# Reshaping a minibinder against rheacalcin-1-like

The target is rheacalcin-1-like from Syngnathus, possibly just one domain of the protein.

Target sequence: MQVFHQCALICPPDPQIVPSANKCLSGWLEHDSSCYKKVVTPNGWLGARHHCVWQGGDLLSITTSAEEDFVKRTMGKVTRFWLGLSNQKCDDVWCGFEGGSQKLIWSDGETTTYTNWTSDQFKSADVASCAYVNQGAYRLPGRWMSGSCASSLAYMCKRPQSKSARPWSRC

Starting minibinder: NDDDDDEEIWFLLITIWDENGNQLAEVYVFLRVSRDKNGRLRARYIQVQAQLAPVSKEDRRRLKEVAKRAAEEKLRENGIILEEQ

Co-folded model of the target and the binder:
Amino acid sequence: MQVFHQCALICPPDPQIVPSANKCLSGWLEHDSSCYKKVVTPNGWLGARHHCVWQGGDLLSITTSAEEDFVKRTMGKVTRFWLGLSNQKCDDVWCGFEGGSQKLIWSDGETTTYTNWTSDQFKSADVASCAYVNQGAYRLPGRWMSGSCASSLAYMCKRPQSKSARPWSRC
Amino acid sequence: NDDDDDEEIWFLLITIWDENGNQLAEVYVFLRVSRDKNGRLRARYIQVQAQLAPVSKEDRRRLKEVAKRAAEEKLRENGIILEEQ
């Protein structure tokens, strides 16, 4: 089988100068040394992640109950939104190519043990799954669920606050 | 130079298709990128995700190798040192 490919290196745009009195860019909310941007225009999980990485961050990770309370308040009436949590199965990062896993991992590399799963929700091991918050659930609203990564949901981007807004190398 | 201040997340987007133009794979390779004391960019892989067309197990293995080589070449072309995994 003959195949062709393209490979593109995607990096954040030039870092913007962030005023010292405001540690987050305009349009981003500060909470506990991180910056957050609500995005109500829905997208699939990968498209949402792509957008957040382009903004210089990643899809939302939630590492504490306090962070979750902040996120839920900020998302307000949005009924479902992506988390940066998707499955990847195996010991080698390249096994993510093979799909299908019971283990969900944070896209930004967080390894926290904090979770807020609904007790009634668990995904199939044979299907790629992505996690979201379901604020509209009849039982246990605001708990996490997993589902198809192709669903079109709102989301939130998260990035750490910058010590310096200095630009460095572009790809 | 303070290495802790220069860490960012970048990614590689690799698209693979057959001779008829059908997409076989769309691969995201996420990187943690830092600058060492000599100003050189260094990267480590933190996650790989792919959306695959329905292909055989052997073809999946081949596409994975194509993506892996493409990632290594792109990093090398950009002067980015791939750290040991």
């Amino acid at each position: 089988m003959q195949v062709f490919h393209q490979c593109a290196l995607i990096c954040p745009p030039d870092p913007q100068i962030v005023p010292s009195a405001n540690k987050c860019l305009s349009g981003w909310l500060e909470h506990d040394s991180s910056c957050y941007k609500k995005v109500v225009t829905p997208n699939g999980w990968l498209g949402a992640r792509h957008h957040c990485v382009w903004q210089g961050g990643d899809l939302l990770s939630i590492t504490t109950s306090a962070e979750e309370d902040f996120v839920k308040r900020t998302m307000g009436k949005v009924t479902r939104f992506w988390l940066g949590l998707s499955n990847q199965k195996c010991d080698d990062v390249w096994c993510g190519f093979e799909g299908g896993s019971q283990k969900l991992i944070w896209s930004d590399g967080e390894t926290t043990t904090y979770t807020n799963w609904t007790s009634d929700q668990f995904k199939s091991a044979d299907v790629a799954s992505c996690a979201y918050v379901n604020q509209g659930a009849y039982r246990l609203p605001g708990r996490w669920m997993s589902g198809s990564c192709a669903s079109s949901l709102a989301y939130m981007c998260k990035r750490p606050q910058s010590k310096s807004a200095r630009p460095w190398s572009r790809c | 130079n303070d290495d802790d201040d220069d860490e960012e997340i970048w990614f590689l987007l690799i698209t693979i298709w057959d001779e008829n133009g059908n997409q076989l794979a769309e691969v995201y390779v996420f990187l943690r990128v830092s600058r060492d004391k000599n100003g050189r960019l260094r990267a480590r892989y933190i996650q790989v995700q792919a959306q695959l067309a329905p292909v055989s197990k052997e073809d999946r293995r081949r596409l994975k190798e194509v993506a892996k080589r493409a990632a290594e070449e792109k990093l090398r072309e950009n002067g980015i040192i791939l750290e040991e995994q």

Every structure and outcome here is computed, and none comes from a laboratory measurement.

## Mutant 1: Trp10Glu + Ile14Ser + Lys74Tyr

The predicted effect of Trp10Glu + Ile14Ser + Lys74Tyr on affinity is detrimental. In the starting binder, first-strand Trp10 lies against the target's Leu9, Cys11, Pro12 and Cys171. Ile14 and helical Lys74 touch target Cys7, with the lysine also hydrogen-bonding to its backbone. The mutant cannot be placed reliably, perhaps because glutamate and serine cover this greasy stretch poorly. The starting design remains the running best.

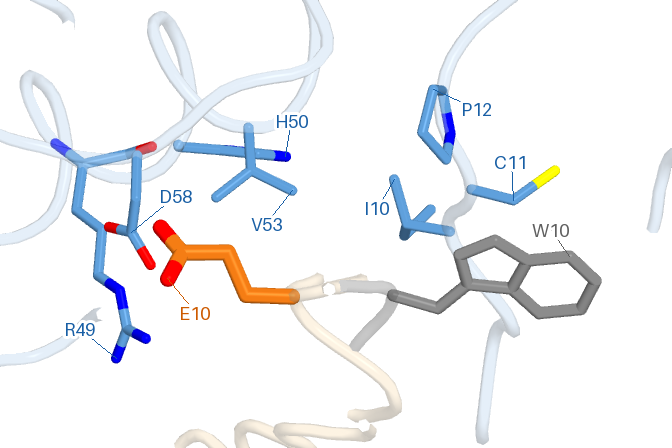
Trp10Glu overlaid on the earlier pose near target Cys11 and Pro12, with the old side chain gray, the new one orange and target residues blue. Dashes in these pictures mark polar contacts in a single prediction; the discussion ignores those that don't recur across predictions.

## Mutant 2: Tyr28Phe + Phe30Pro + Ala67Gly

If Tyr28Phe + Phe30Pro + Ala67Gly is made, predicted binding is far better. On the binder's second strand, Tyr28 rests on target Leu46, whereas Phe28 also reaches Arg49, His50 and Val53. Pro30 and helical Gly67 largely withdraw from target Arg49 and Trp94, respectively, and binder Val48 gains a backbone hydrogen bond with target Val93. Shedding a hydroxyl and some bulk may let the binder sit closer, though no replacement can claim the credit alone. All three carry forward.

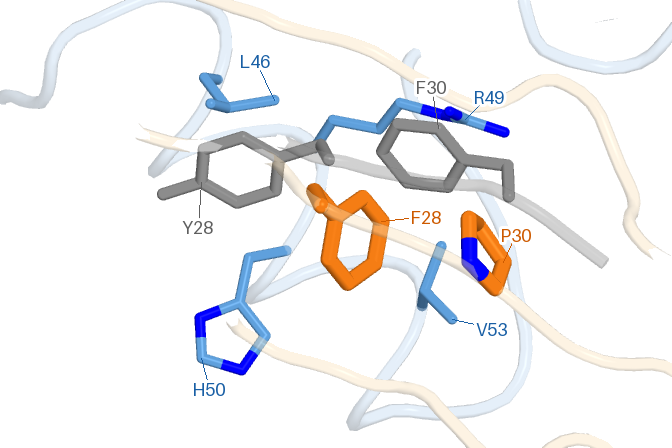
Tyr28Phe and Phe30Pro beside target Leu46, Arg49, His50 and Val53.

## Mutant 3: Trp17Tyr + Gln49Leu

I'd call Trp17Tyr + Gln49Leu a heavy loser for predicted binding. Tyr17 keeps the binder's backbone pairing with target Phe4, but the smaller ring loses His5. On the fourth strand, Leu49 touches more of the target than glutamine does, yet cannot hydrogen-bond to target Gln88. The added packing apparently fails to repay these losses.

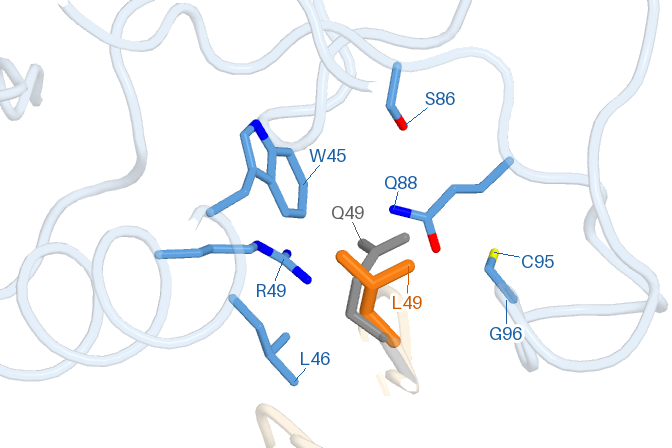
Gln49Leu among target Trp45, Leu46, Arg49, Gln88 and Cys95.

## Mutant 4: Glu8Asp + Leu12Asp + Ala70Gly

Should Glu8Asp + Leu12Asp + Ala70Gly be adopted, the target is expected to be held far more weakly. In the running best, Glu8 hydrogen-bonds to target Trp168 and Ser169, Leu12 covers target Cys7 and Leu9, and Ala70 meets target His5. No dependable pose emerges for the mutant. Burying a charge in Leu12's place is a plausible cause, as is the shorter reach of Asp8.

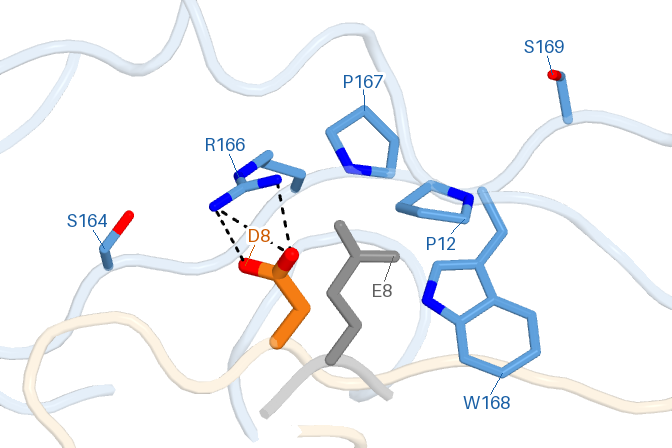
Glu8Asp near target Arg166, Trp168 and Ser169.

## Mutant 5: Glu7Ser + Ile46Val

The computed binding verdict on Glu7Ser + Ile46Val is improved. Both binder positions lie in loops and only graze the target before and after, position 7 at Trp168 and position 46 around Arg49. Elsewhere, binder Asp5 gains a salt bridge with target Lys163 and binder Asp6 a backbone hydrogen bond to Trp168, so the benefit may be indirect. Both replacements join the running best.

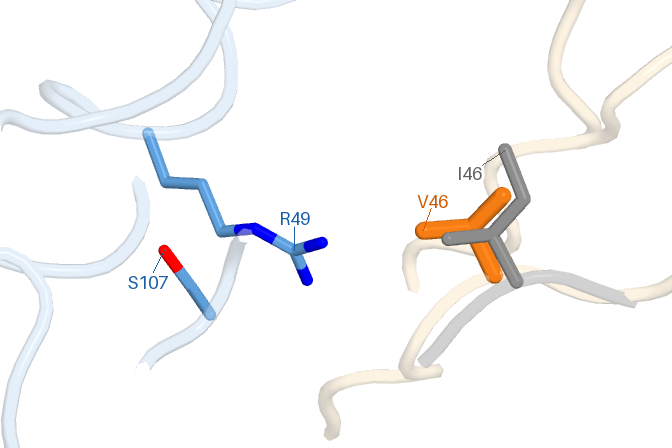
Ile46Val near target Arg49 and Ser107.

## Mutant 6: Ile14Val + Val48Thr

Computed against the running best, Ile14Val + Val48Thr comes out negative for binding. The binder's Val14 still touches target Cys7, with less hydrocarbon to offer. Thr48 adds side-chain hydrogen bonds to the backbone of target Val93 and Cys95, but loses valine's backbone-to-backbone bond with Cys95. A hydroxyl may be a poor trade beside nonpolar Val93 and Trp94.

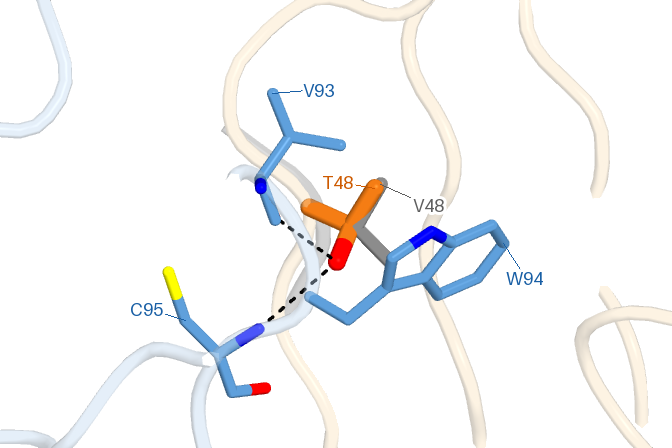
Val48Thr beside target Val93, Trp94 and Cys95.

## Mutant 7: Asp18Glu + Phe28Ile + Lys64Ala

The expected effect of Asp18Glu + Phe28Ile + Lys64Ala on affinity is strongly detrimental. Binder position 18 stays peripheral. Ile28 keeps target His50 but loses Leu46 and Val53, while helical Ala64 gives up lysine's salt bridges to target Asp91 and Glu98. Either the missing ring or the missing charge could account for the drop.

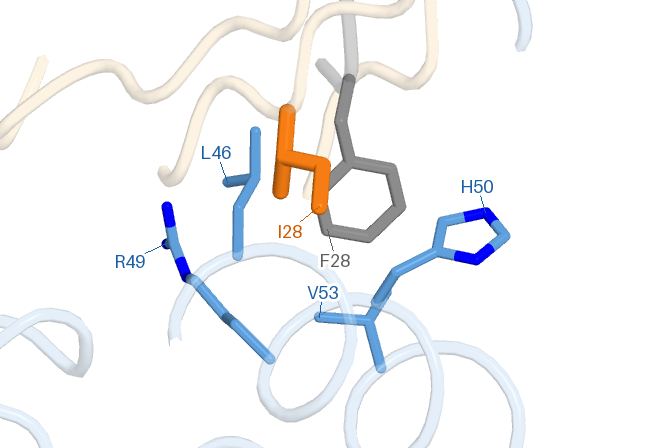
Phe28Ile facing target Leu46, Arg49, His50 and Val53.

## Mutant 8: Ser7Leu + Leu12Trp + Ile14Arg

With Ser7Leu + Leu12Trp + Ile14Arg, modelled binding is much poorer. Binder Ser7 only brushes the target, but Leu12 and Ile14 both sit against target Cys7, where the two chains pair as strands. The mutant has no trustworthy pose. A bulky indole and a long, charged arginine may not fit that seam.

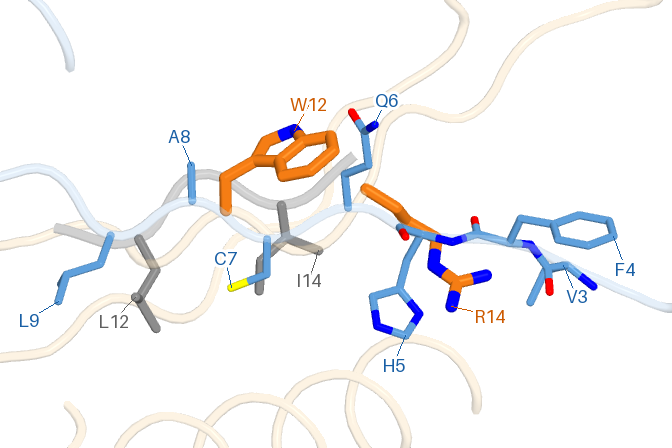
Leu12Trp and Ile14Arg overlaid on the earlier pose along target Val3 to Leu9.

## Mutant 9: Trp10Leu + Pro30Val + Gln49Leu

I'd rate Trp10Leu + Pro30Val + Gln49Leu a major loser for computed binding. The binder trades the broad ring lying on target Leu9 and Cys11 for a smaller side chain, changes the proline near target Arg49, and again removes the amide that bonds to target Gln88. Its placement is uncertain. Gln49Leu, shared with mutant 3, is a suspect but is never tested alone.

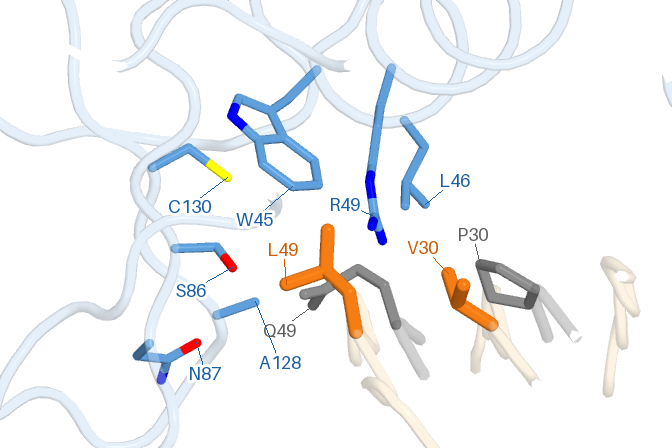
Gln49Leu and Pro30Val with target Trp45, Leu46 and Arg49.

## Mutant 10: Leu13Ile + Leu63Gln

Should Leu13Ile + Leu63Gln be adopted, the predicted grip on the target is far weaker. Binder Ile13 preserves the backbone bond with target Ala8, while polar Gln63 on the helix touches target Phe97 instead of Met1. Binder Asp6 and Glu8 also lose contacts with target Trp168. These shifts do not clearly explain so large a drop.

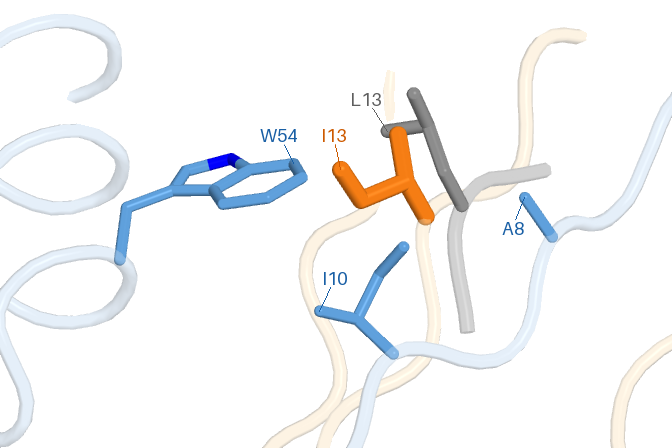
Leu13Ile near target Ala8, Ile10 and Trp54.

## Mutant 11: Glu26Ser + Val29Leu + Gln47Ile

For Glu26Ser + Val29Leu + Gln47Ile, the predicted binding verdict is improved. Binder position 26 goes from grazing target Leu46 to having no lasting contact. The longer Leu29 rests on target Trp94, which valine hardly reaches. Ile47, in a loop, keeps its backbone hydrogen bond to target Arg49 and exchanges contact with Cys95 for Val93, Ile105 and Ser107. Fuller hydrophobic coverage probably helps, and all three replacements carry forward.

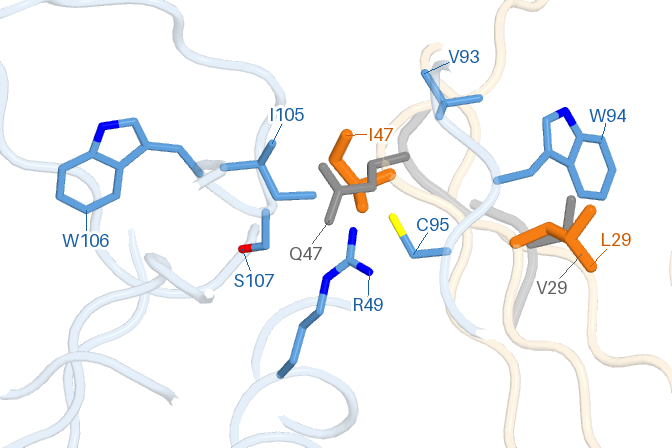
Gln47Ile and Val29Leu by target Arg49, Val93, Trp94, Ile105 and Ser107.

## Mutant 12: Ile9Thr + Pro30Leu

Computed against the running best, Ile9Thr + Pro30Leu is sharply negative for binding. The binder's Thr9 loses isoleucine's contact with target Gly56. Leu30 only skims target Arg49 and Val53, where proline now nestles, and binder Ile47 loses its hydrogen bond to Arg49. Proline's compact, rigid ring may suit this spot better than a larger side chain.

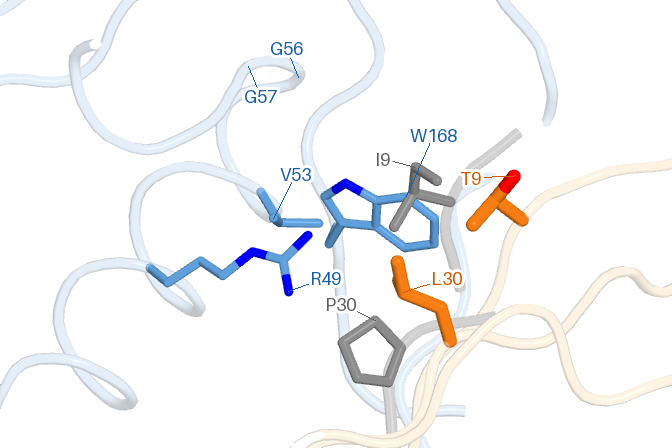
Ile9Thr and Pro30Leu near target Arg49, Val53 and Gly56.

## Mutant 13: Ile14Lys + Ile16Leu + Leu41Ala

The modelled effect of Ile14Lys + Ile16Leu + Leu41Ala on affinity is severely detrimental. In the running best, these positions cover target Cys7, Val3 and Trp168, respectively. The mutant finds no convincing pose. It puts a charge into the strand seam, swaps out strand-favoring isoleucines and trims a hydrophobic contact, any of which could matter.

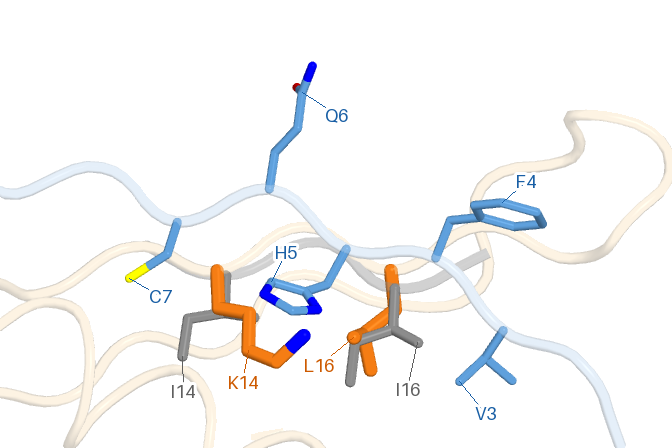
Ile16Leu and Ile14Lys overlaid on the earlier pose along target Val3 to Cys7.

## Mutant 14: Asp6Glu + Phe11Ile + Lys64Leu

If Asp6Glu + Phe11Ile + Lys64Leu is made, binding is expected to be far poorer. Binder Glu6 now reaches target Lys163. Ile11 keeps the backbone bond to target Ile10 but loses the ring's packing against Ile10 and Pro12. Leu64 forfeits the salt bridge to target Asp91 and hardly meets Trp94, suggesting that hydrocarbon alone cannot stand in for this lysine.

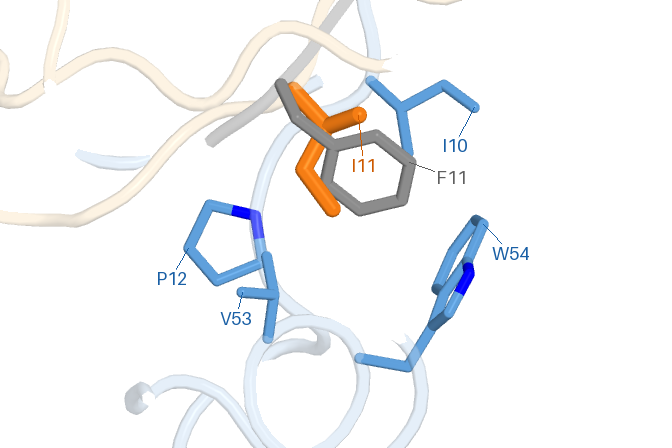
Phe11Ile among target Ile10, Pro12, Val53 and Trp54.

## Mutant 15: Leu12Phe + Ile16Met + Phe28Trp

I'd call Leu12Phe + Ile16Met + Phe28Trp a big loser for predicted binding. The binder's Phe12 and Met16 keep their predecessors' target partners. Trp28, although larger, retains His50 while losing Arg49 and Val53. Since isoleucine also loses contacts here, the target helix may prefer the particular shape of phenylalanine.

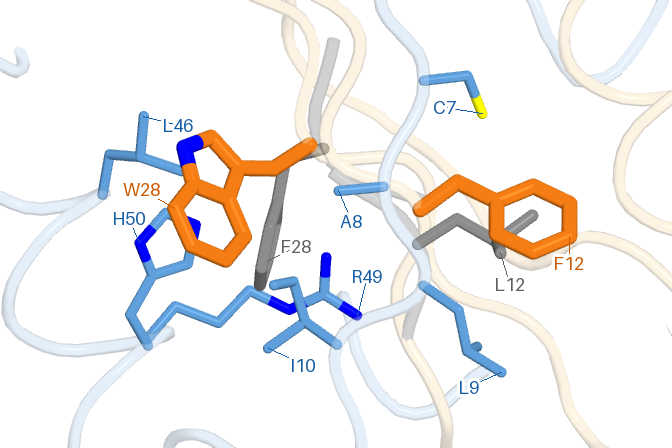
Leu12Phe and Phe28Trp with target Cys7, Leu9, Arg49 and His50.

## Mutant 16: Leu31Phe + Leu52Ile + Gln85Arg

Should Leu31Phe + Leu52Ile + Gln85Arg be adopted, the target is predicted to be held more weakly. Binder Phe31 makes firmer contact with target Leu9, Ile52 stays on target Phe97, and the terminal Arg85 gains a salt bridge to target Asp92. However, binder Trp10 loses Leu9, and binder Glu8 ends up near the like-charged target Asp14. These indirect costs may outweigh the gains.

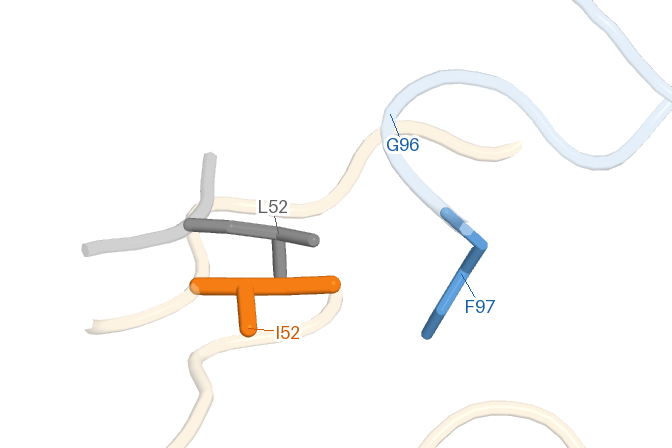
Leu52Ile beside target Gly96 and Phe97.

## Mutant 17: Val66Ala + Ala71Val

The computed binding verdict on Val66Ala + Ala71Val is greatly worsened. On the binder's helix, Ala66 nearly loses valine's contact with target Val3, and position 71 goes from brushing target Cys7 to brushing Trp94. Binder Ala50 also loses its backbone bond with target Cys95. Redistributing bulk along the helix may disturb how the neighboring strands sit.

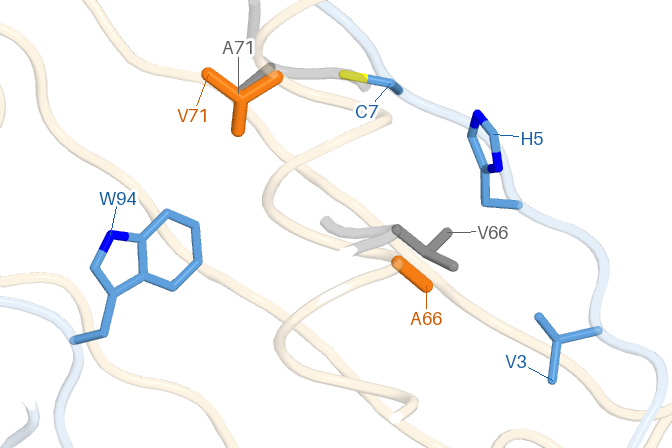
Val66Ala and Ala71Val near target Val3, His5, Cys7 and Trp94.

## The resulting design

The best design overall is mutant 11, predicted to bind far better than the start and with a confidently modelled interface. It carries Glu7Ser + Glu26Ser + Tyr28Phe + Val29Leu + Phe30Pro + Ile46Val + Gln47Ile + Ala67Gly.

Final sequence: NDDDDDSEIWFLLITIWDENGNQLASVFLPLRVSRDKNGRLRARYVIVQAQLAPVSKEDRRRLKEVGKRAAEEKLRENGIILEEQ

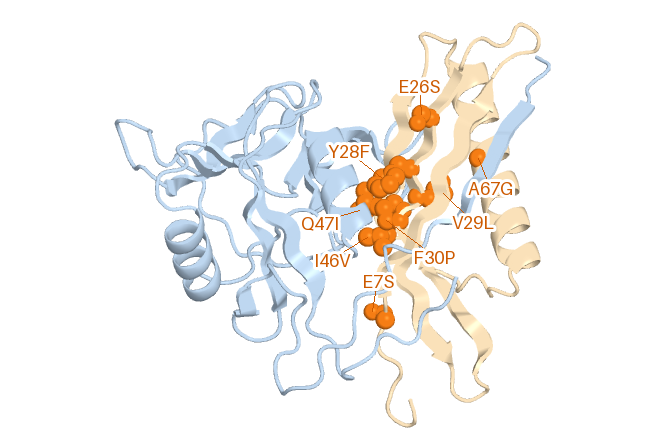
The final complex, with the target pale blue, the binder pale orange and side chains that differ from the start as orange spheres.

## What this target wants

The predictions favor strand pairing at two sites. Binder residues 11, 13, 15 and 17 bond to the backbone of target Ile10, Ala8, Gln6 and Phe4, while binder residues 48 and 50 pair with target Val93 and Cys95. The first strand does best with aromatic Trp10, Phe11 and Trp17 and aliphatic Leu12, Ile14 and Ile16.

Elsewhere, the models favor Phe28 and compact Pro30 against the target helix bearing Arg49 and Val53, and nonpolar Leu29, Ile47 and Val48 around target Val93 and Trp94. Polar side chains belong where they have partners: binder Glu8 with target Ser169, Gln49 with Gln88, Lys64 with Asp91, and Lys74 with the Cys7 backbone.

The predictions argue against charge or extra bulk at binder positions 12 and 14, against swapping Phe28 for isoleucine or tryptophan, and against trading Gln49 or Lys64 for hydrocarbon. Because every mutant combines replacements, these preferences for single positions remain inferences.